# Substitutions in a minibinder against Aquisphaera HPr

A methionine, with its long, flexible, oily side chain, sits in a helix on one face of the phosphocarrier protein HPr from Aquisphaera. This face was the target of a 78-residue minibinder. All structures here were computed, and every verdict on binding comes from a prediction about the interface rather than a measurement.

Target sequence: METRVDADAECPAPVARREVTIVNAYGLHMRPSTRFVKLAGTFRSDVWVDFRGARANGKSLLEMTCLGAEHGTSLEIEAKGPDAEQAVAALAELVAAGFHMDDENS

Starting binder: SKISEKEFEDLLEDLIRIVRKSKDPELKKKADKIYVKYFDKDEDNPEKFLERLLKLFKEFGDKAAIRFVRRIIALIRQ

Computed backbone of the complex, before any changes:
């Protein structure tokens, strides 16, 4: 009779997803992309962003900027790793706050 | 003579599209780090940033990126 649980069972890394809408006037240009990438880099999880069938590494400024997501369009944030839920929650909050781009009112 | 901040950032986004097409993933990774460092904050010296990119592109022999970044350098020095 074994008291240990067999550790060979598959324990997939947590995956989290969140759909968010771009609310800042100029969309996902280089400055908001930088803020996203910097925040994503503080999490251990891998991060991706999907937009209209394109997929960007959420920790790559080049890939994020090239998504070209505009005001009023939606992104899907996906994270995989030990802090996946915290990552998508924080990143979704950043997107919903317009990436804190205070000068994009017009 | 000098370009606006928005015009400068638009040119940097155009350069991103050139770099994205590079066949060398190590060039793209290193360029990515240089871009992130520049826009993170407080390192707001555009000439040093562009010179770092130029050095990188010369190291990898990416002629299109070299030509484009040299054009940006010329525009900000007008």
């Amino acid at each position: 009779m074994e008291t240990r649980v067999d550790a060979d069972a598959e324990c997939p890394a947590p995956v989290a997803r969140r759909e968010v809408t771009i609310v800042n006037a100029y969309g996902l240009h280089m400055r908001p992309s930088t803020r996203f990438v910097k925040l994503a880099g503080t999490f251990r999880s891998d991060v991706w962003v999907d937009f209209r069938g394109a997929r960007a590494n959420g920790k790559s400024l080049l890939e994020m900027t090239c998504l070209g997501a505009e005001h009023g369009t939606s992104l899907e944030i996906e994270a995989k790793g030990p802090d996946a839920e915290q990552a998508v929650a924080a990143l979704a909050e950043l997107v919903a706050a317009g990436f804190h781009m205070d000068d994009e009112n017009s | 003579s000098k370009i606006s901040e928005k015009e400068f950032e638009d040119l940097l986004e155009d350069l991103i599209r050139i770099v994205r097409k590079s066949k060398d993933p190590e060039l793209k990774k290193k360029a990515d780090k240089i871009y992130v460092k520049y826009f993170d904050k407080d390192e707001d010296n555009p000439e040093k940033f562009l010179e770092r990119l130029l050095k990188l592109f010369k190291e990898f022999g990416d002629k299109a990126a070299i030509r484009f970044v040299r054009r940006i350098i010329a525009l900000i020095r007008q």

The methionine is the target's M30. The binder's first helix lay against target M30, R31, L62, T65 and C66, while its second reached M30, R31, T34, K38 and the stretch from S60 to L62. Each design made one substitution in the current lead, meaning the best binder so far, and was compared with it.

## Design 1: L12Q

The binder's L12, in its first helix, rested against target M30. Glutamine in its place was predicted to diminish binding sharply. Q12 made no lasting contact, and binder E9 lost its hold on target M30 and R31. A polar amide probably suited this hydrophobic spot poorly.

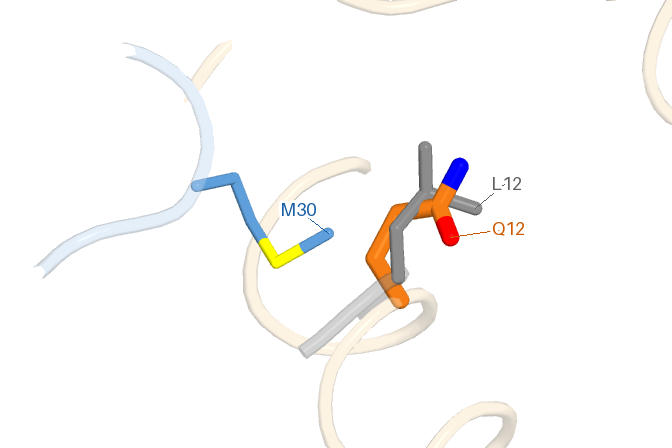
L12Q near target M30, with the old side chain in gray, the new one in orange and the target's residues in blue. In every panel, a dashed line is a polar contact in that particular model; only those that persist from model to model count as bonds in the text.

## Design 2: L12E

The same leucine beside M30 became glutamate, and this design was expected to be a weaker binder. E12 did not engage the target, and binder E5 lost its salt bridge to target R31, although binder R20 gained a hydrogen bond to T65. Both results suggest that position 12 prefers a nonpolar side chain.

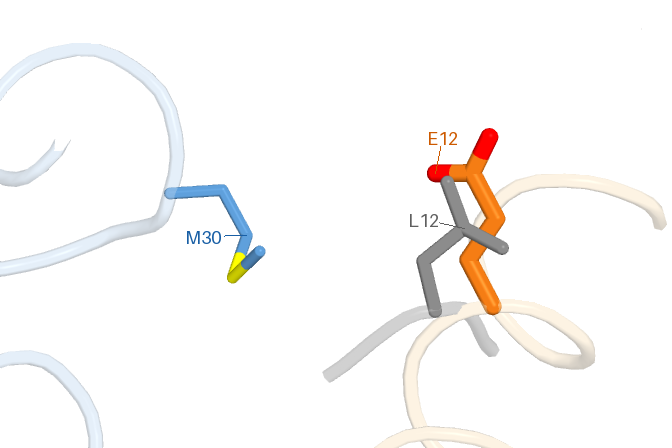
L12E beside target M30.

## Design 3: E13K

Binder E13, in the first helix, touched target M30 and T65 and formed a hydrogen bond with the M30 backbone. Reversing its charge was predicted to boost binding, and E13K became the current lead.

K13 kept only the packing against M30. In the second helix, binder V36 reached target K38, and F39 gained a backbone hydrogen bond to R31. Meanwhile, E9 let go of R31 and L12 of M30. The gain may have come from this shift across the interface, since the lysine's own contacts do not explain it.

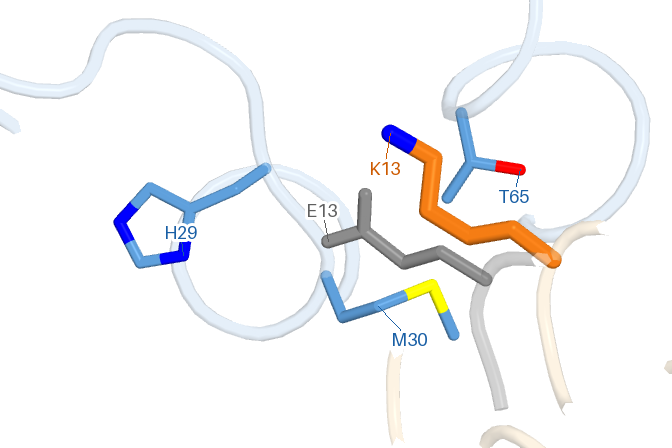
E13K with target H29, M30 and T65.

## Design 4: K6R

Binder K6, early in the first helix, had no stable contact with the target. Arginine left predicted binding essentially unchanged. It kept the positive charge and likewise found no partner, so the lead stayed.

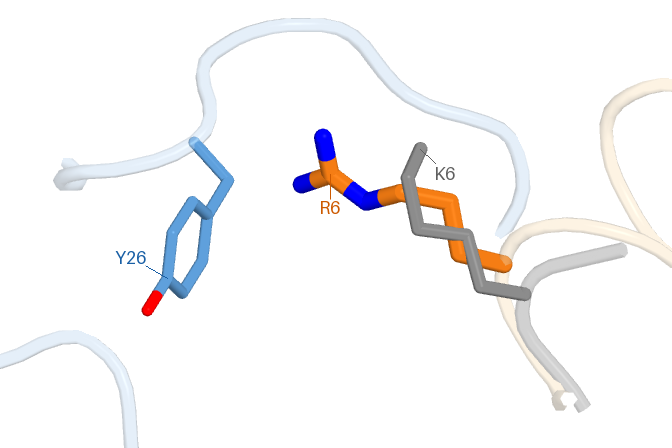
K6R with target Y26.

## Design 5: K13M

The lead's K13 lay against target M30. With methionine there, the design was expected to be a weaker binder. M13 touched M30 and T65, and new contacts formed nearby, including a salt bridge from binder E9 to target R31. However, the V36 contact and F39 hydrogen bond that had arrived with lysine disappeared, which may have outweighed the gains.

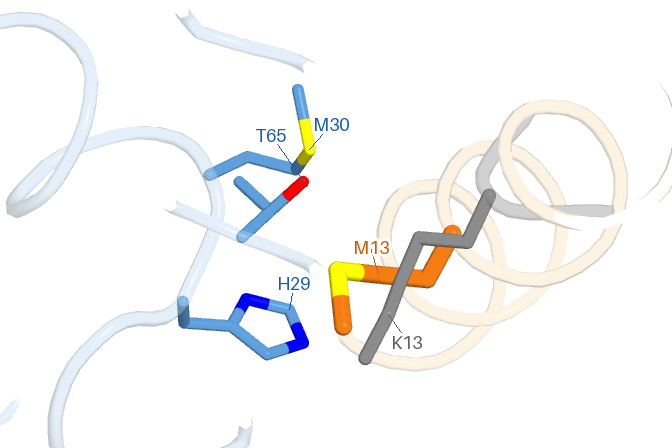
K13M with target H29, M30 and T65.

## Design 6: Y35T

In the second helix, binder Y35 covered target M30 and L62. Exchanging it for threonine was predicted to diminish binding. T35 touched L61 instead, and binder K13 came away from M30. The short side chain probably could not span the hydrophobic surface that the ring had covered.

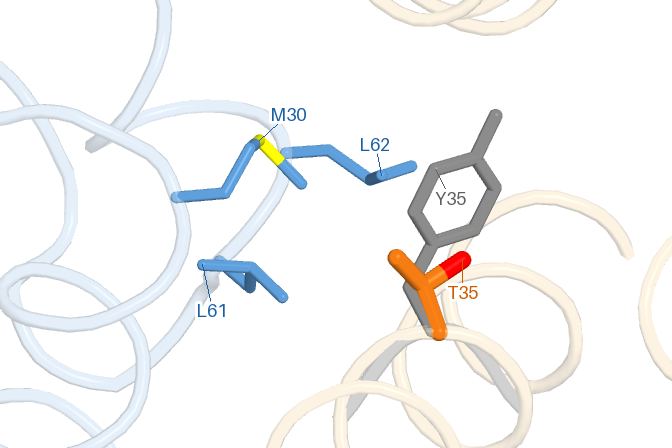
Y35T with target M30, L61 and L62.

## Design 7: F39I

Binder F39, a turn further along, nestled against target M30, R31 and T34, with a backbone hydrogen bond to R31. The isoleucine design was expected to be a much weaker binder. I39 touched the same residues but lacked the hydrogen bond. Both side chains are hydrophobic, so shape probably mattered: a flat ring may fit here better than a smaller, branched group.

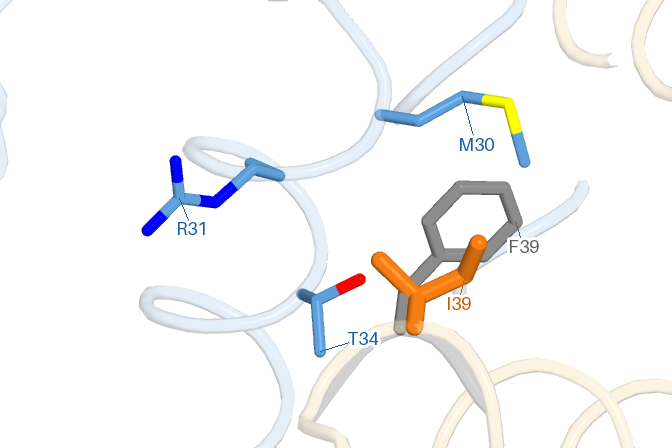
F39I with target M30, R31 and T34.

## Design 8: D32T

Binder D32, in the second helix, sat against target S60, L61 and L62, hydrogen bonding to S60 and to the backbones of both leucines. Threonine was predicted to diminish binding greatly, and the complex could not be modelled reliably enough to read new contacts.

The leucines begin a target helix, where backbone NH groups lack their usual partners. A carboxylate can cap such an end by accepting several hydrogen bonds at once, which threonine's neutral hydroxyl probably could not match.

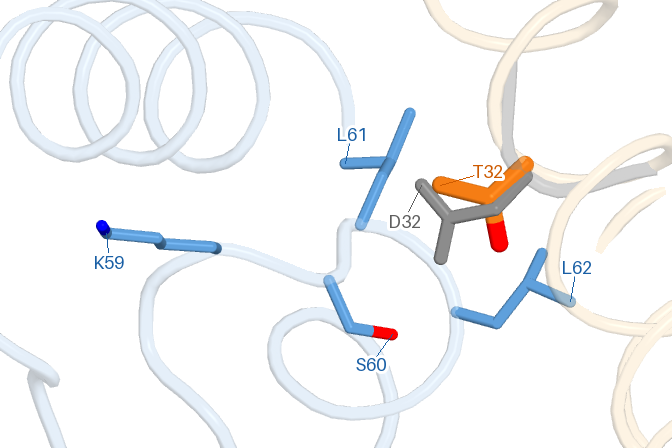
D32T, with the variant laid onto the earlier design's pose, beside target K59, S60, L61 and L62.

## Design 9: R20L

In the lead, R20 of the first helix contacted target L62, E63 and C66. Leucine here was predicted to boost binding, so R20L joined E13K in the current lead.

L20 kept L62 and E63 but no longer reached C66. Binder E9 and K13 also loosened from M30, and V36 from K38. Arginine had formed no salt bridge with E63, so a compact hydrophobic side chain may simply have been a better neighbor for L62.

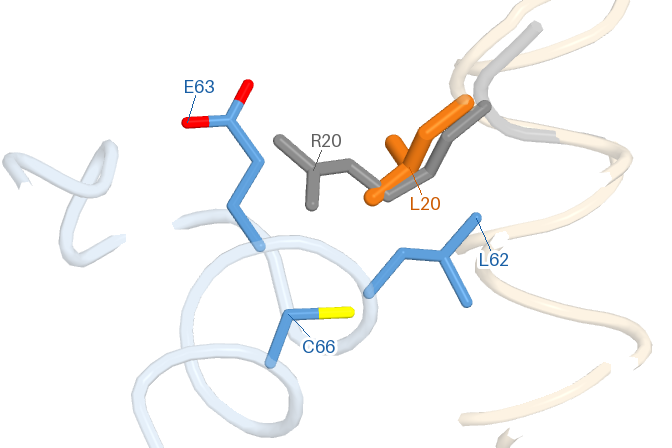
R20L with target L62, E63 and C66.

## Design 10: K13M

In the new lead, binder K13 only grazed target M30 and T65. This time methionine made no appreciable difference to predicted binding, and lysine stayed. M13 settled against M30, T65 and C66 without displacing other contacts. The contrast with design 5 shows that a substitution's effect can depend on the rest of the binder.

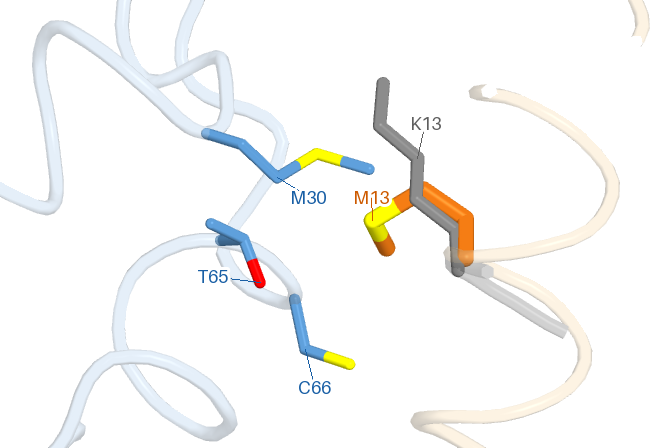
K13M with target M30, T65 and C66.

## Design 11: K41Q

K41 lay in the binder loop after the second helix, with no regular target contact. The glutamine design was expected to bind about as well as the lead. Q41 also stayed clear of the target, which likely made the lost charge unimportant.

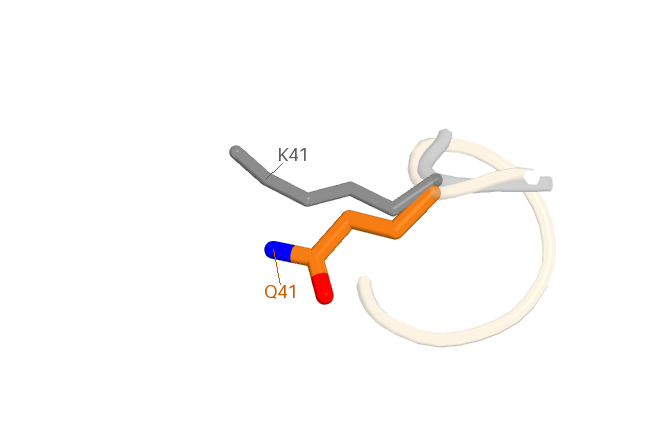
K41Q, with no target residue close enough to be drawn.

## Design 12: I16V

Binder I16, in the first helix, touched target M30 and L62. Trimming it to valine neither boosted nor diminished predicted binding, and isoleucine was kept. V16 lost M30 but held L62, apparently enough for a similarly branched, nonpolar residue.

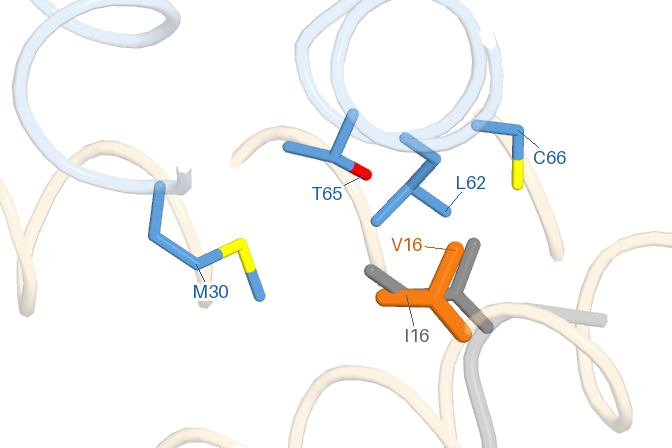
I16V with target M30, L62, T65 and C66.

## Design 13: K13R

Binder K13, lightly brushing target M30 and T65, was changed to arginine. Predicted binding held steady, as did the lead. R13 skimmed H29, M30 and T65, while binder E9 regained M30. The two long, positive side chains seemed interchangeable here.

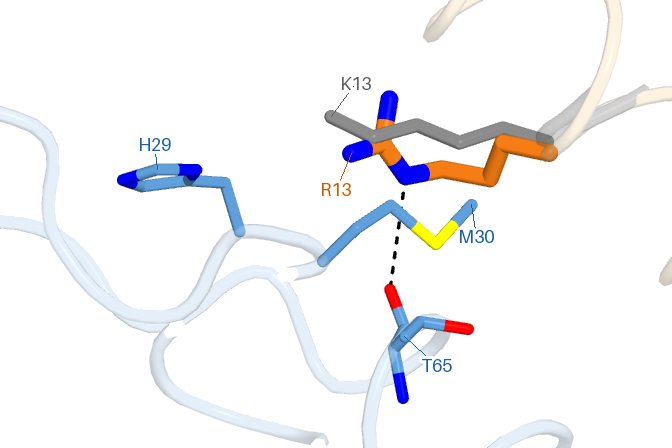
K13R with target H29, M30 and T65.

## Design 14: E9D

Binder E9, in the first helix, made only glancing contact with target H29 and M30. The shorter aspartate gave a design expected to be neither a stronger nor a weaker binder. D9 sat more firmly against both residues, but that contact evidently added little.

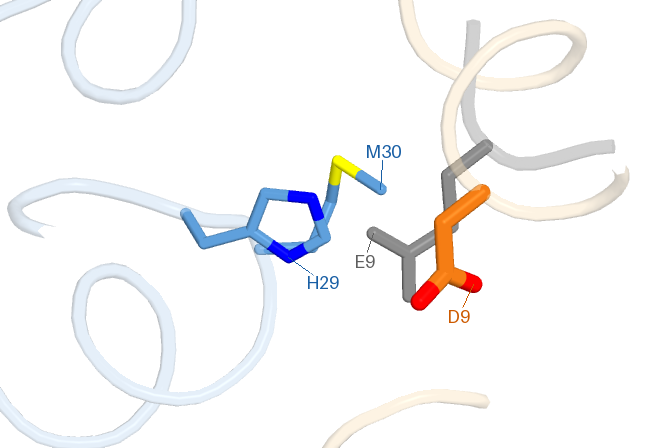
E9D with target H29 and M30.

## Design 15: E9L

The same glutamate at the fringe of H29 and M30 became leucine. Again, predicted binding was about level with the lead. L9 leaned on both target residues. Since acidic and hydrophobic side chains fared alike, this position appeared tolerant.

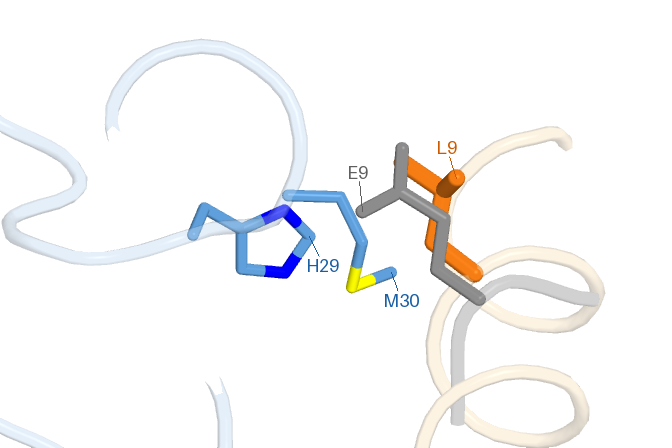
E9L with target H29 and M30.

## Design 16: D42N

The binder's loop residue D42 had no persistent partner on the target. Its neutral counterpart, asparagine, was predicted to leave binding much as it was. N42 found no partner either, and a new contact between binder I16 and target C66 brought no evident benefit.

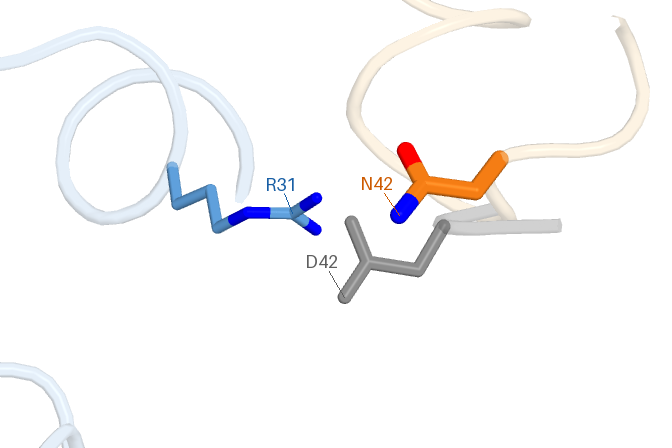
D42N with target R31.

## Design 17: D40Y

At the end of the second helix, binder D40 lay against target K38 and formed a salt bridge with it. Tyrosine there was expected to make a weaker binder. Y40 touched T34 and K38, but the added packing probably could not compensate for the lost charge pair.

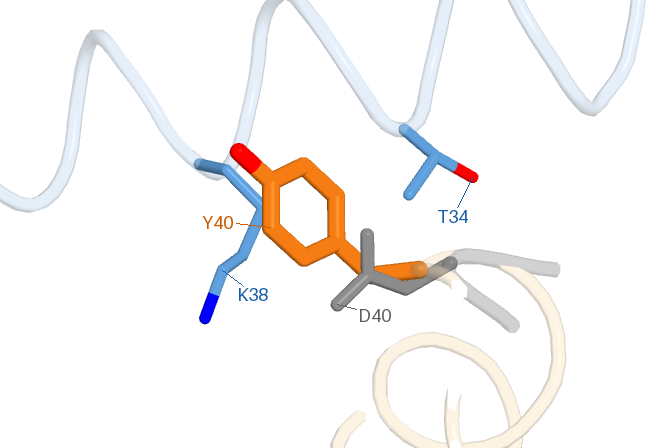
D40Y with target T34 and K38.

## The resulting binder

The best design overall was design 9, carrying E13K and R20L. It was expected to be a much stronger binder than the start, and its interface was modelled with confidence.

Final binder: SKISEKEFEDLLKDLIRIVLKSKDPELKKKADKIYVKYFDKDEDNPEKFLERLLKLFKEFGDKAAIRFVRRIIALIRQ

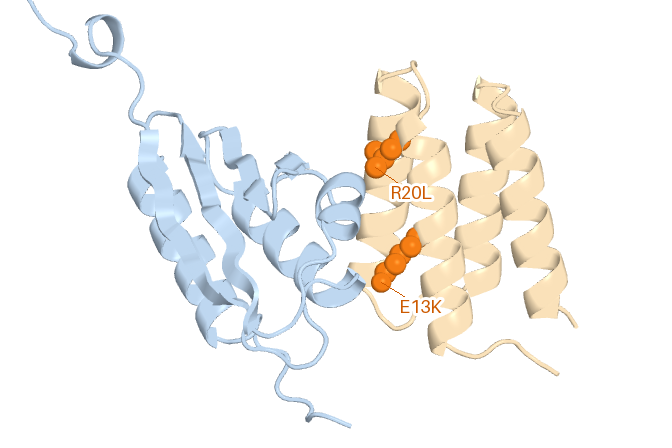
The whole final complex, with the target in pale blue, the binder in pale orange and the side chains that differ from the start as orange spheres.

## What this target wants

The predictions favor a binder anchored by its second helix. They call for aspartate at binder position 32 to cap the target helix at S60, L61 and L62, aromatic rings at 35 and 39 around target M30, and an acid at 40 facing target K38. Binder V36 adds contact with L61, though it was never varied.

In the first helix, they favor hydrophobic side chains against target L62: isoleucine or valine at 16, and leucine over arginine at 20. Lysine beat glutamate at 13, with arginine and methionine matching it once L20 was present. Positions 6, 9, 41 and 42 tolerated the substitutions tried.

The predictions argue against polar residues at 12, smaller branched ones at 35 or 39, and giving up the carboxylate at 32 or 40. Extra contacts alone were a poor guide, as several designs gained them with no predicted boost in binding.